Q: The target is a DUF3263 domain-containing protein from Dermabacteraceae, possibly just one domain of it: MTDAPDPTEPGEPTGLSDDARALIDLESRTFRSVGAKEKRIRDELGLTSIQYHVRLNRLLDDPAALAYAPALINRLRERRR

The starting binder is a 118-residue nanobody: EVQLVESGGGLVQPGRSLTLSCAASGFTISDYIMGWYRQAPGKQRELVAAIADGSTYYADSVKGRFTISRDNAKNSIYLQMNSLRPEDTALYYCARLLYPTLDDPVVWGQGTQVTVSS

This is the structural model for those sequences.
Amino acid sequence: MTDAPDPTEPGEPTGLSDDARALIDLESRTFRSVGAKEKRIRDELGLTSIQYHVRLNRLLDDPAALAYAPALINRLRERRR
Amino acid sequence: EVQLVESGGGLVQPGRSLTLSCAASGFTISDYIMGWYRQAPGKQRELVAAIADGSTYYADSVKGRFTISRDNAKNSIYLQMNSLRPEDTALYYCARLLYPTLDDPVVWGQGTQVTVSS
């Protein structure tokens, strides 16, 4: 049967994990304050601030993250240069 | 004004140890996430270790062998590298990591070379 549910993608080894996508999606959102963002990081991702920011900094070098959110990743890369 | 200066790199044999140092000026390191990146020839820069208040991070490739530490009185961070392997050969950079909610830019040192070779 060829039409396995195509919205399922367990066989894509080059894509981002669900956790990485959720982190990038959260970074794309606007927050009222640093405290509000850090609360959402804890509540939605279960991460401390250092865990989140280390993972974000690593994702900036990941080609899959660039493919997923090119505008965000390119903007953040410019701030690293 | 804002500056990071690395030292301690060199040529060593496999299995030996090195300690890298990074002195910061123009800002207080305890207010930031500080880290060590490395870049091997032909490869992308990768985060090796990071430190903030109460927390550390290590890449899987160095976990158990490398230790990051911080001395707030000297405004410095360190990377203790034990059991060095040829694949650890790279230019090592000290960095103040990106925190996108704050406007402060990333800061890089100029790098210190570590070469692990027979």

How does it sit on the target?

A: It has no reliably predicted placement. All structures and binding effects here are calculated, and only experiments could confirm them. Residues are numbered sequentially along each chain, without an antibody scheme. Each variant is compared with the baseline, the best design so far.

Q: What does p.Tyr57Arg do in the binder's CDR2?

A: It gives a predicted loss. An aromatic ring becomes a long, positive side chain, but neither design docks convincingly, so no contact explains the result.

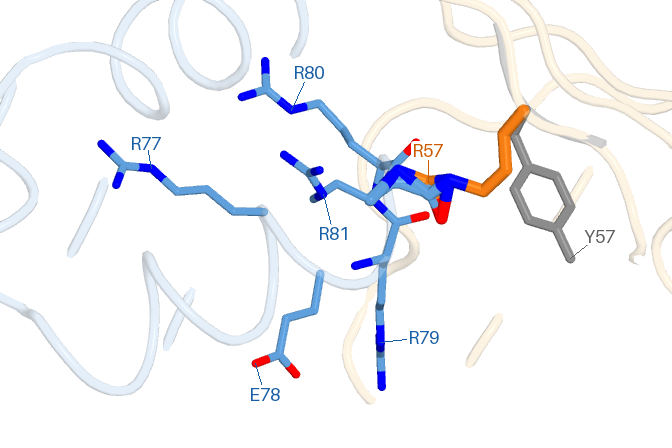
The p.Tyr57Arg edit near target Arg77 to Arg81, with the old binder laid onto the new pose, the old side chain gray, the new one orange and target residues blue. Dashes in these pictures mark polar contacts in a single prediction; the text counts only contacts that most of the models share.

Q: And p.Pro100Gly + p.Val106Glu, in CDR3?

A: The pair brings a predicted loss. Glycine loosens the backbone and glutamate puts charge in place of a hydrophobic group. The placement stays uncertain, and their effects cannot be separated.

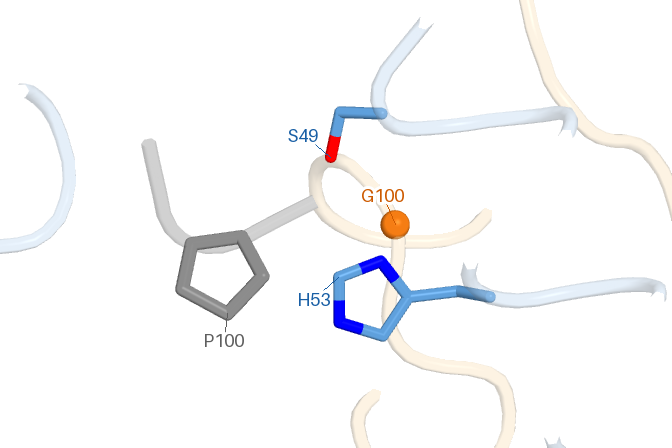
The p.Pro100Gly edit with target Ser49 and His53, the old binder laid onto the new pose.

Q: How about p.Ile33Leu + p.Leu97Phe?

A: This too is a predicted loss. The edits keep these CDR1 and CDR3 positions hydrophobic while changing branching and bulk, but there is no dependable pose to interpret.

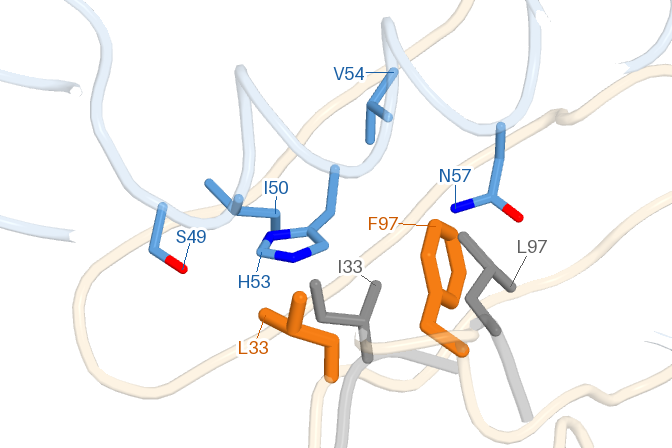
The p.Ile33Leu + p.Leu97Phe edits with target Ser49, Ile50, His53, Val54 and Asn57.

Q: What comes of p.Thr56Ile?

A: The prediction is essentially unchanged. Trading this CDR2 hydroxyl for more hydrocarbon leaves the docking unresolved, and the edit is not kept.

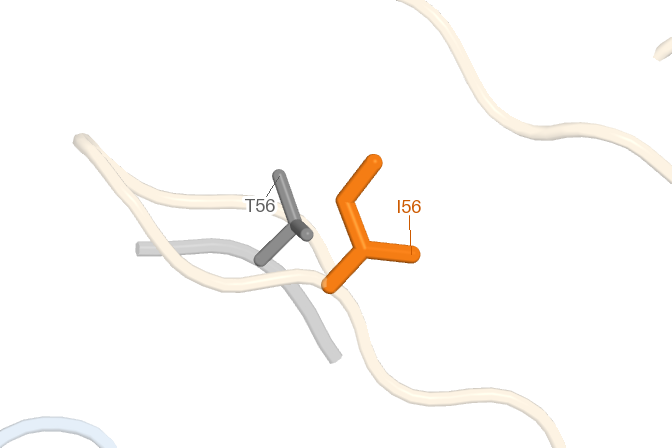
The p.Thr56Ile edit, with no target residue close enough to draw.

Q: What about p.Leu98Asp?

A: A predicted loss follows. A hydrophobic CDR3 side chain becomes a short acid, which is costlier to bury, though the uncertain placement leaves the cause open.

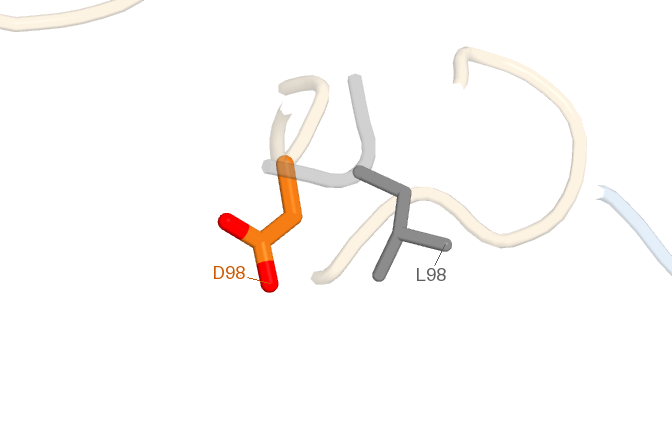
The p.Leu98Asp edit, the old binder laid onto the new pose, with no target residue in drawing range.

Q: And p.Ala50Asp, in CDR2?

A: It registers a predicted loss. Aspartate adds size and charge where there was only a methyl group, again without trustworthy contacts. The starting design remains the baseline.

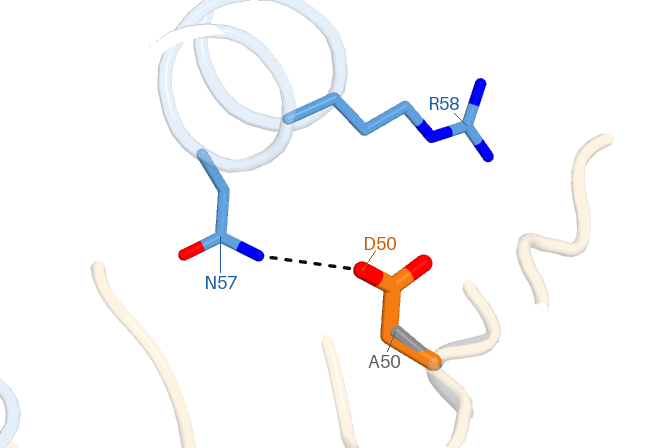
The p.Ala50Asp edit with target Asn57 and Arg58, the old binder laid onto the new pose.

Q: What happens with p.Tyr57Asp + p.Pro105Asp?

A: This variant yields a predicted gain and becomes the baseline. The nanobody now has a well-defined pose. Its Asp57 rests against target Val54 and forms a salt bridge with target Arg58, while its Asp105, in CDR3, lies against target Arg79 and pairs with that charge. Matching acids to these arginines plausibly anchors both loops, though neither edit can take the credit alone.

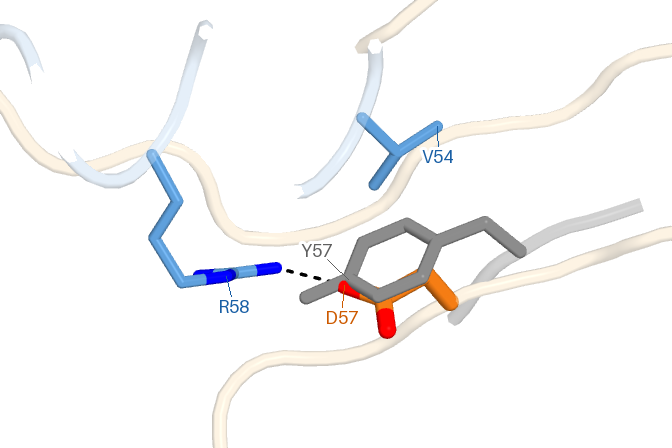
The p.Tyr57Asp edit with target Val54 and Arg58.

Q: From that baseline, what does p.Leu98Val do?

A: It causes a large predicted loss. Binder Leu98 nestles against target Leu76 and Arg79, and its backbone hydrogen-bonds to target Asn57. With valine, the pose is no longer dependable. The shorter side chain may fail to reach that patch.

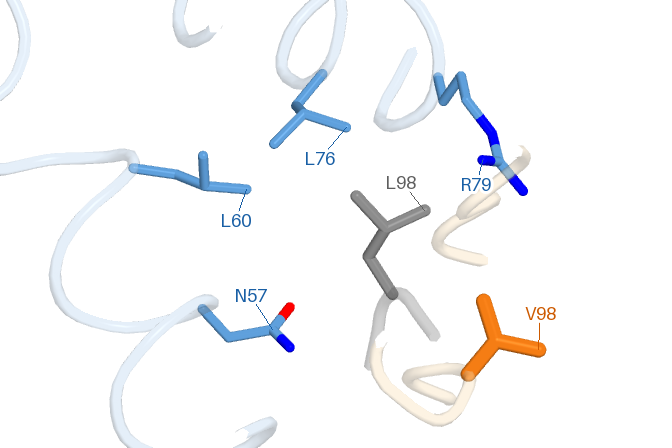
The p.Leu98Val edit with target Asn57, Leu60, Leu76 and Arg79, the variant laid onto the earlier pose.

Q: And p.Leu98Ile at the same position?

A: The predicted loss is again large, and the placement again becomes uncertain. Isoleucine matches leucine in size and hydrophobicity but, like valine, branches next to the backbone. This suggests that the surface at target Leu76 and Arg79 selects for leucine's shape, beyond its bulk.

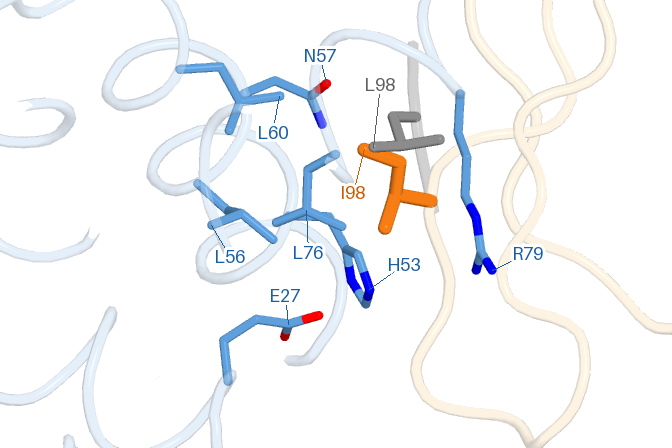
The p.Leu98Ile edit with target residues including Leu56, Asn57, Leu60, Leu76 and Arg79.

Q: How does p.Asp57Arg + p.Leu98Tyr fare?

A: It suffers a large predicted loss, with no clear docking left. Arginine would put a positive charge where the binder paired with target Arg58, and tyrosine may be too bulky beside target Leu76. Either or both could be responsible, so the binder keeps Asp57 and Leu98.

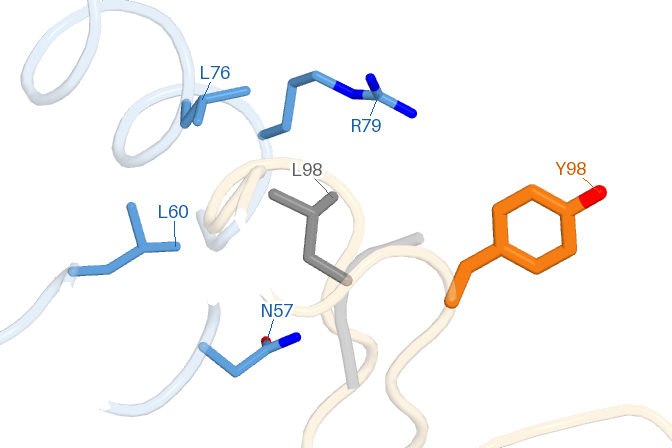
The p.Leu98Tyr edit with target Asn57, Leu60, Leu76 and Arg79, the variant laid onto the earlier pose.

Q: What about p.Tyr99Trp, in CDR3?

A: That is a predicted gain, and it is carried forward. The binder's tyrosine hydrogen-bonds to target Glu38 and Ser49 and leans on His53. Tryptophan gives up those bonds, but lies against target Ser49 and His53 and hydrogen-bonds to the histidine. Its broader ring may cover this helical surface better. Elsewhere, binder framework residue Gln44 meets target Pro63, while binder Thr101 leaves target Lys37.

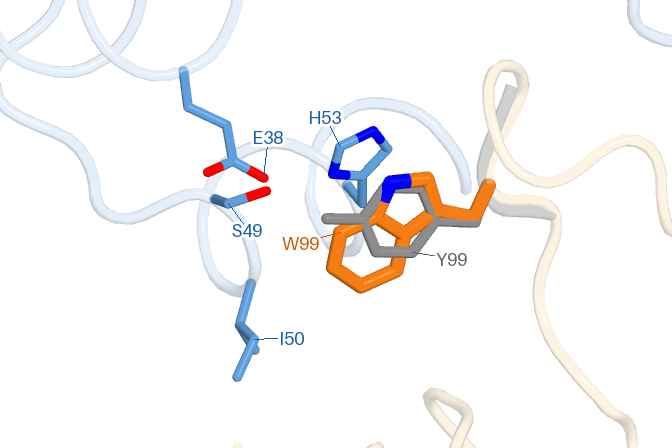
The p.Tyr99Trp edit with target Glu38, Ser49, Ile50 and His53.

Q: What does p.Ile33Leu do on its own?

A: A large predicted loss results. Binder Ile33 sits against target Ile50 and Val54, and leucine keeps those contacts while adding His53. Binder Ser55 also reaches target Ile50, but binder Gln44, Ala50 and Pro100 lose touch with target Pro63, Val54 and Leu56, respectively. The altered branching seems to disturb the wider fit.

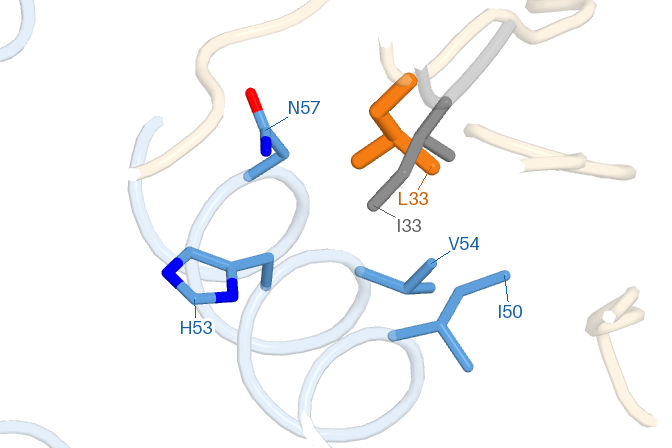
The p.Ile33Leu edit with target Ile50, His53, Val54 and Asn57.

Q: And p.Asp31Asn, also in CDR1?

A: It produces a predicted gain and joins the baseline. Neither side chain touches the target consistently, so contacts do not explain this. The edit removes a negative charge with little change in shape, which might act indirectly.

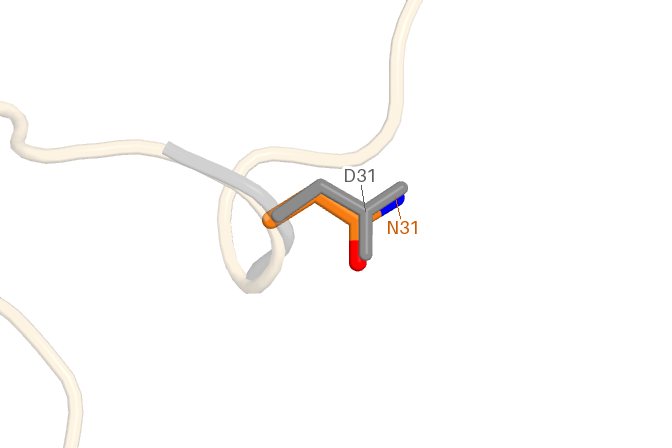
The p.Asp31Asn edit, with no target residue near enough to show.

Q: What is the effect of p.Asp104Glu, in CDR3?

A: The effect is a large predicted loss. Binder Asp104 hydrogen-bonds through its backbone to target Arg79, whereas glutamate only grazes that residue. The backbones of binder Pro100 and Leu102 also lose their bonds to the arginine, and binder Trp99 parts from target Ser49. New hydrogen bonds from binder Thr101 to target Lys37 and His53 do not compensate. With charge unchanged, the extra methylene probably alters how the loop wraps around the arginine.

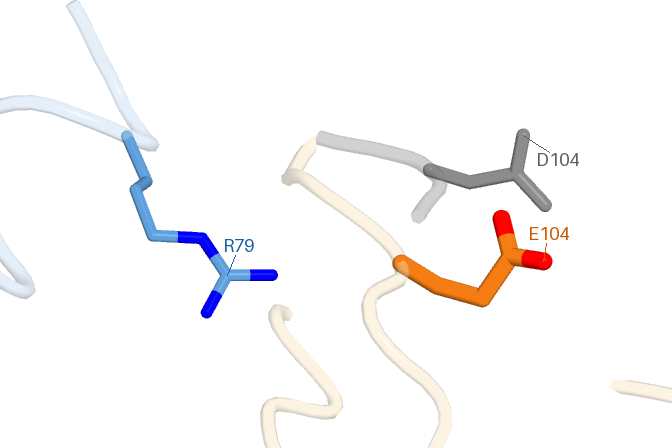
The p.Asp104Glu edit with target Arg79.

Q: How does p.Ile33Leu behave now that the binder carries Asn31?

A: Once more, the predicted loss is large. Leucine keeps target Val54 but exchanges Ile50 for His53. Losing target Ile50 cannot be the whole story, since that contact survives in the earlier single-edit variant. Both share the new histidine contact, which may signal a less suitable seating.

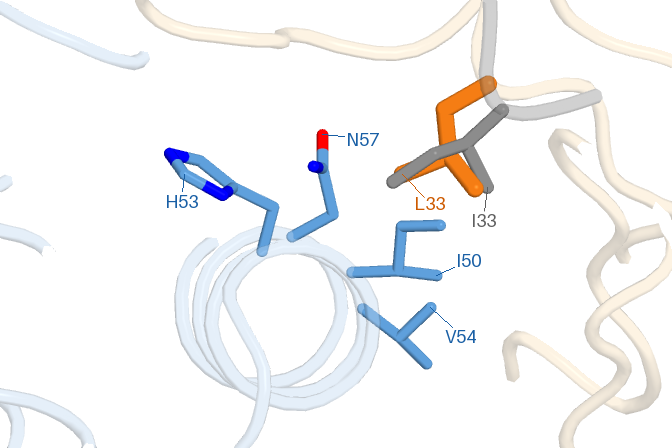
The p.Ile33Leu edit beside target Ile50, His53, Val54 and Asn57.

Q: And p.Asp57Gly?

A: It leads to a predicted loss. The salt bridge to target Arg58 disappears, glycine only brushes target Ile50 and Val54, and the binder adopts a different pose. This supports a role for binder Asp57 in orienting the nanobody, although glycine's flexibility could also matter.

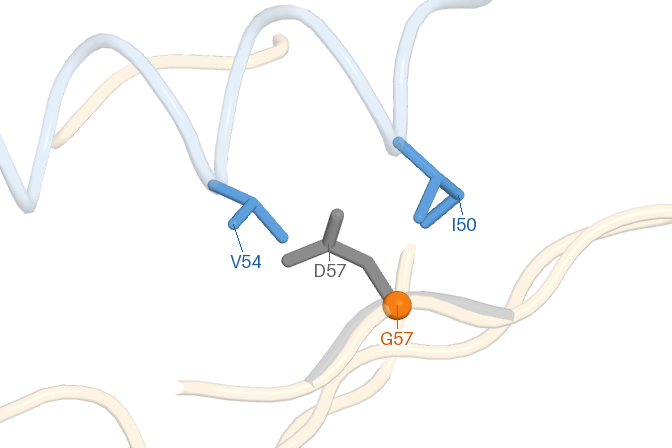
The p.Asp57Gly edit with target Ile50 and Val54, the old binder laid onto the new pose.

Q: Which design comes out best overall?

A: The one carrying p.Asp31Asn + p.Tyr57Asp + p.Tyr99Trp + p.Pro105Asp. It shows a large predicted gain over the start and has a confidently modelled interface.

Its sequence is: EVQLVESGGGLVQPGRSLTLSCAASGFTISNYIMGWYRQAPGKQRELVAAIADGSTDYADSVKGRFTISRDNAKNSIYLQMNSLRPEDTALYYCARLLWPTLDDDVVWGQGTQVTVSS

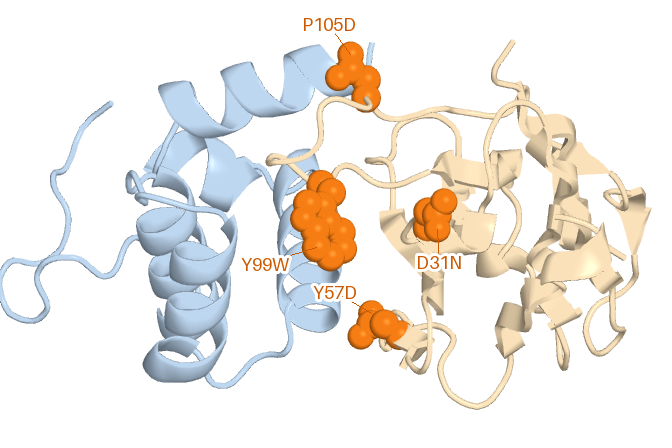
The whole final complex, with the target pale blue, the binder pale orange and side chains that differ from the start as orange spheres.

Q: What does this target want from a binder?

A: The predictions favor acids facing its arginines, with closely fitted hydrophobic groups along its helices. Binder Asp57 pairs with target Arg58, and binder Asp105 with target Arg79. That arginine is also held by the backbone of binder Pro100, Leu102, Asp104 and Val106, an arrangement that appears to prefer aspartate to glutamate at 104. The framework contributes too: binder Arg45 pairs with target Asp61, while binder Leu47 and Trp108 meet target Arg58 and Arg80, respectively.

For packing, the predictions favor binder Ile33 against target Ile50 and Val54, binder Leu98 against target Leu76 and Arg79, and binder Trp99 across target Ser49, Ile50 and His53. They also prefer neutral asparagine to aspartate at binder position 31, for no evident structural reason. They argue against removing the acid at binder position 57, and against assuming that similar side chains are interchangeable: changing the branching at 33 or 98, or the length at 104, brings a large predicted loss.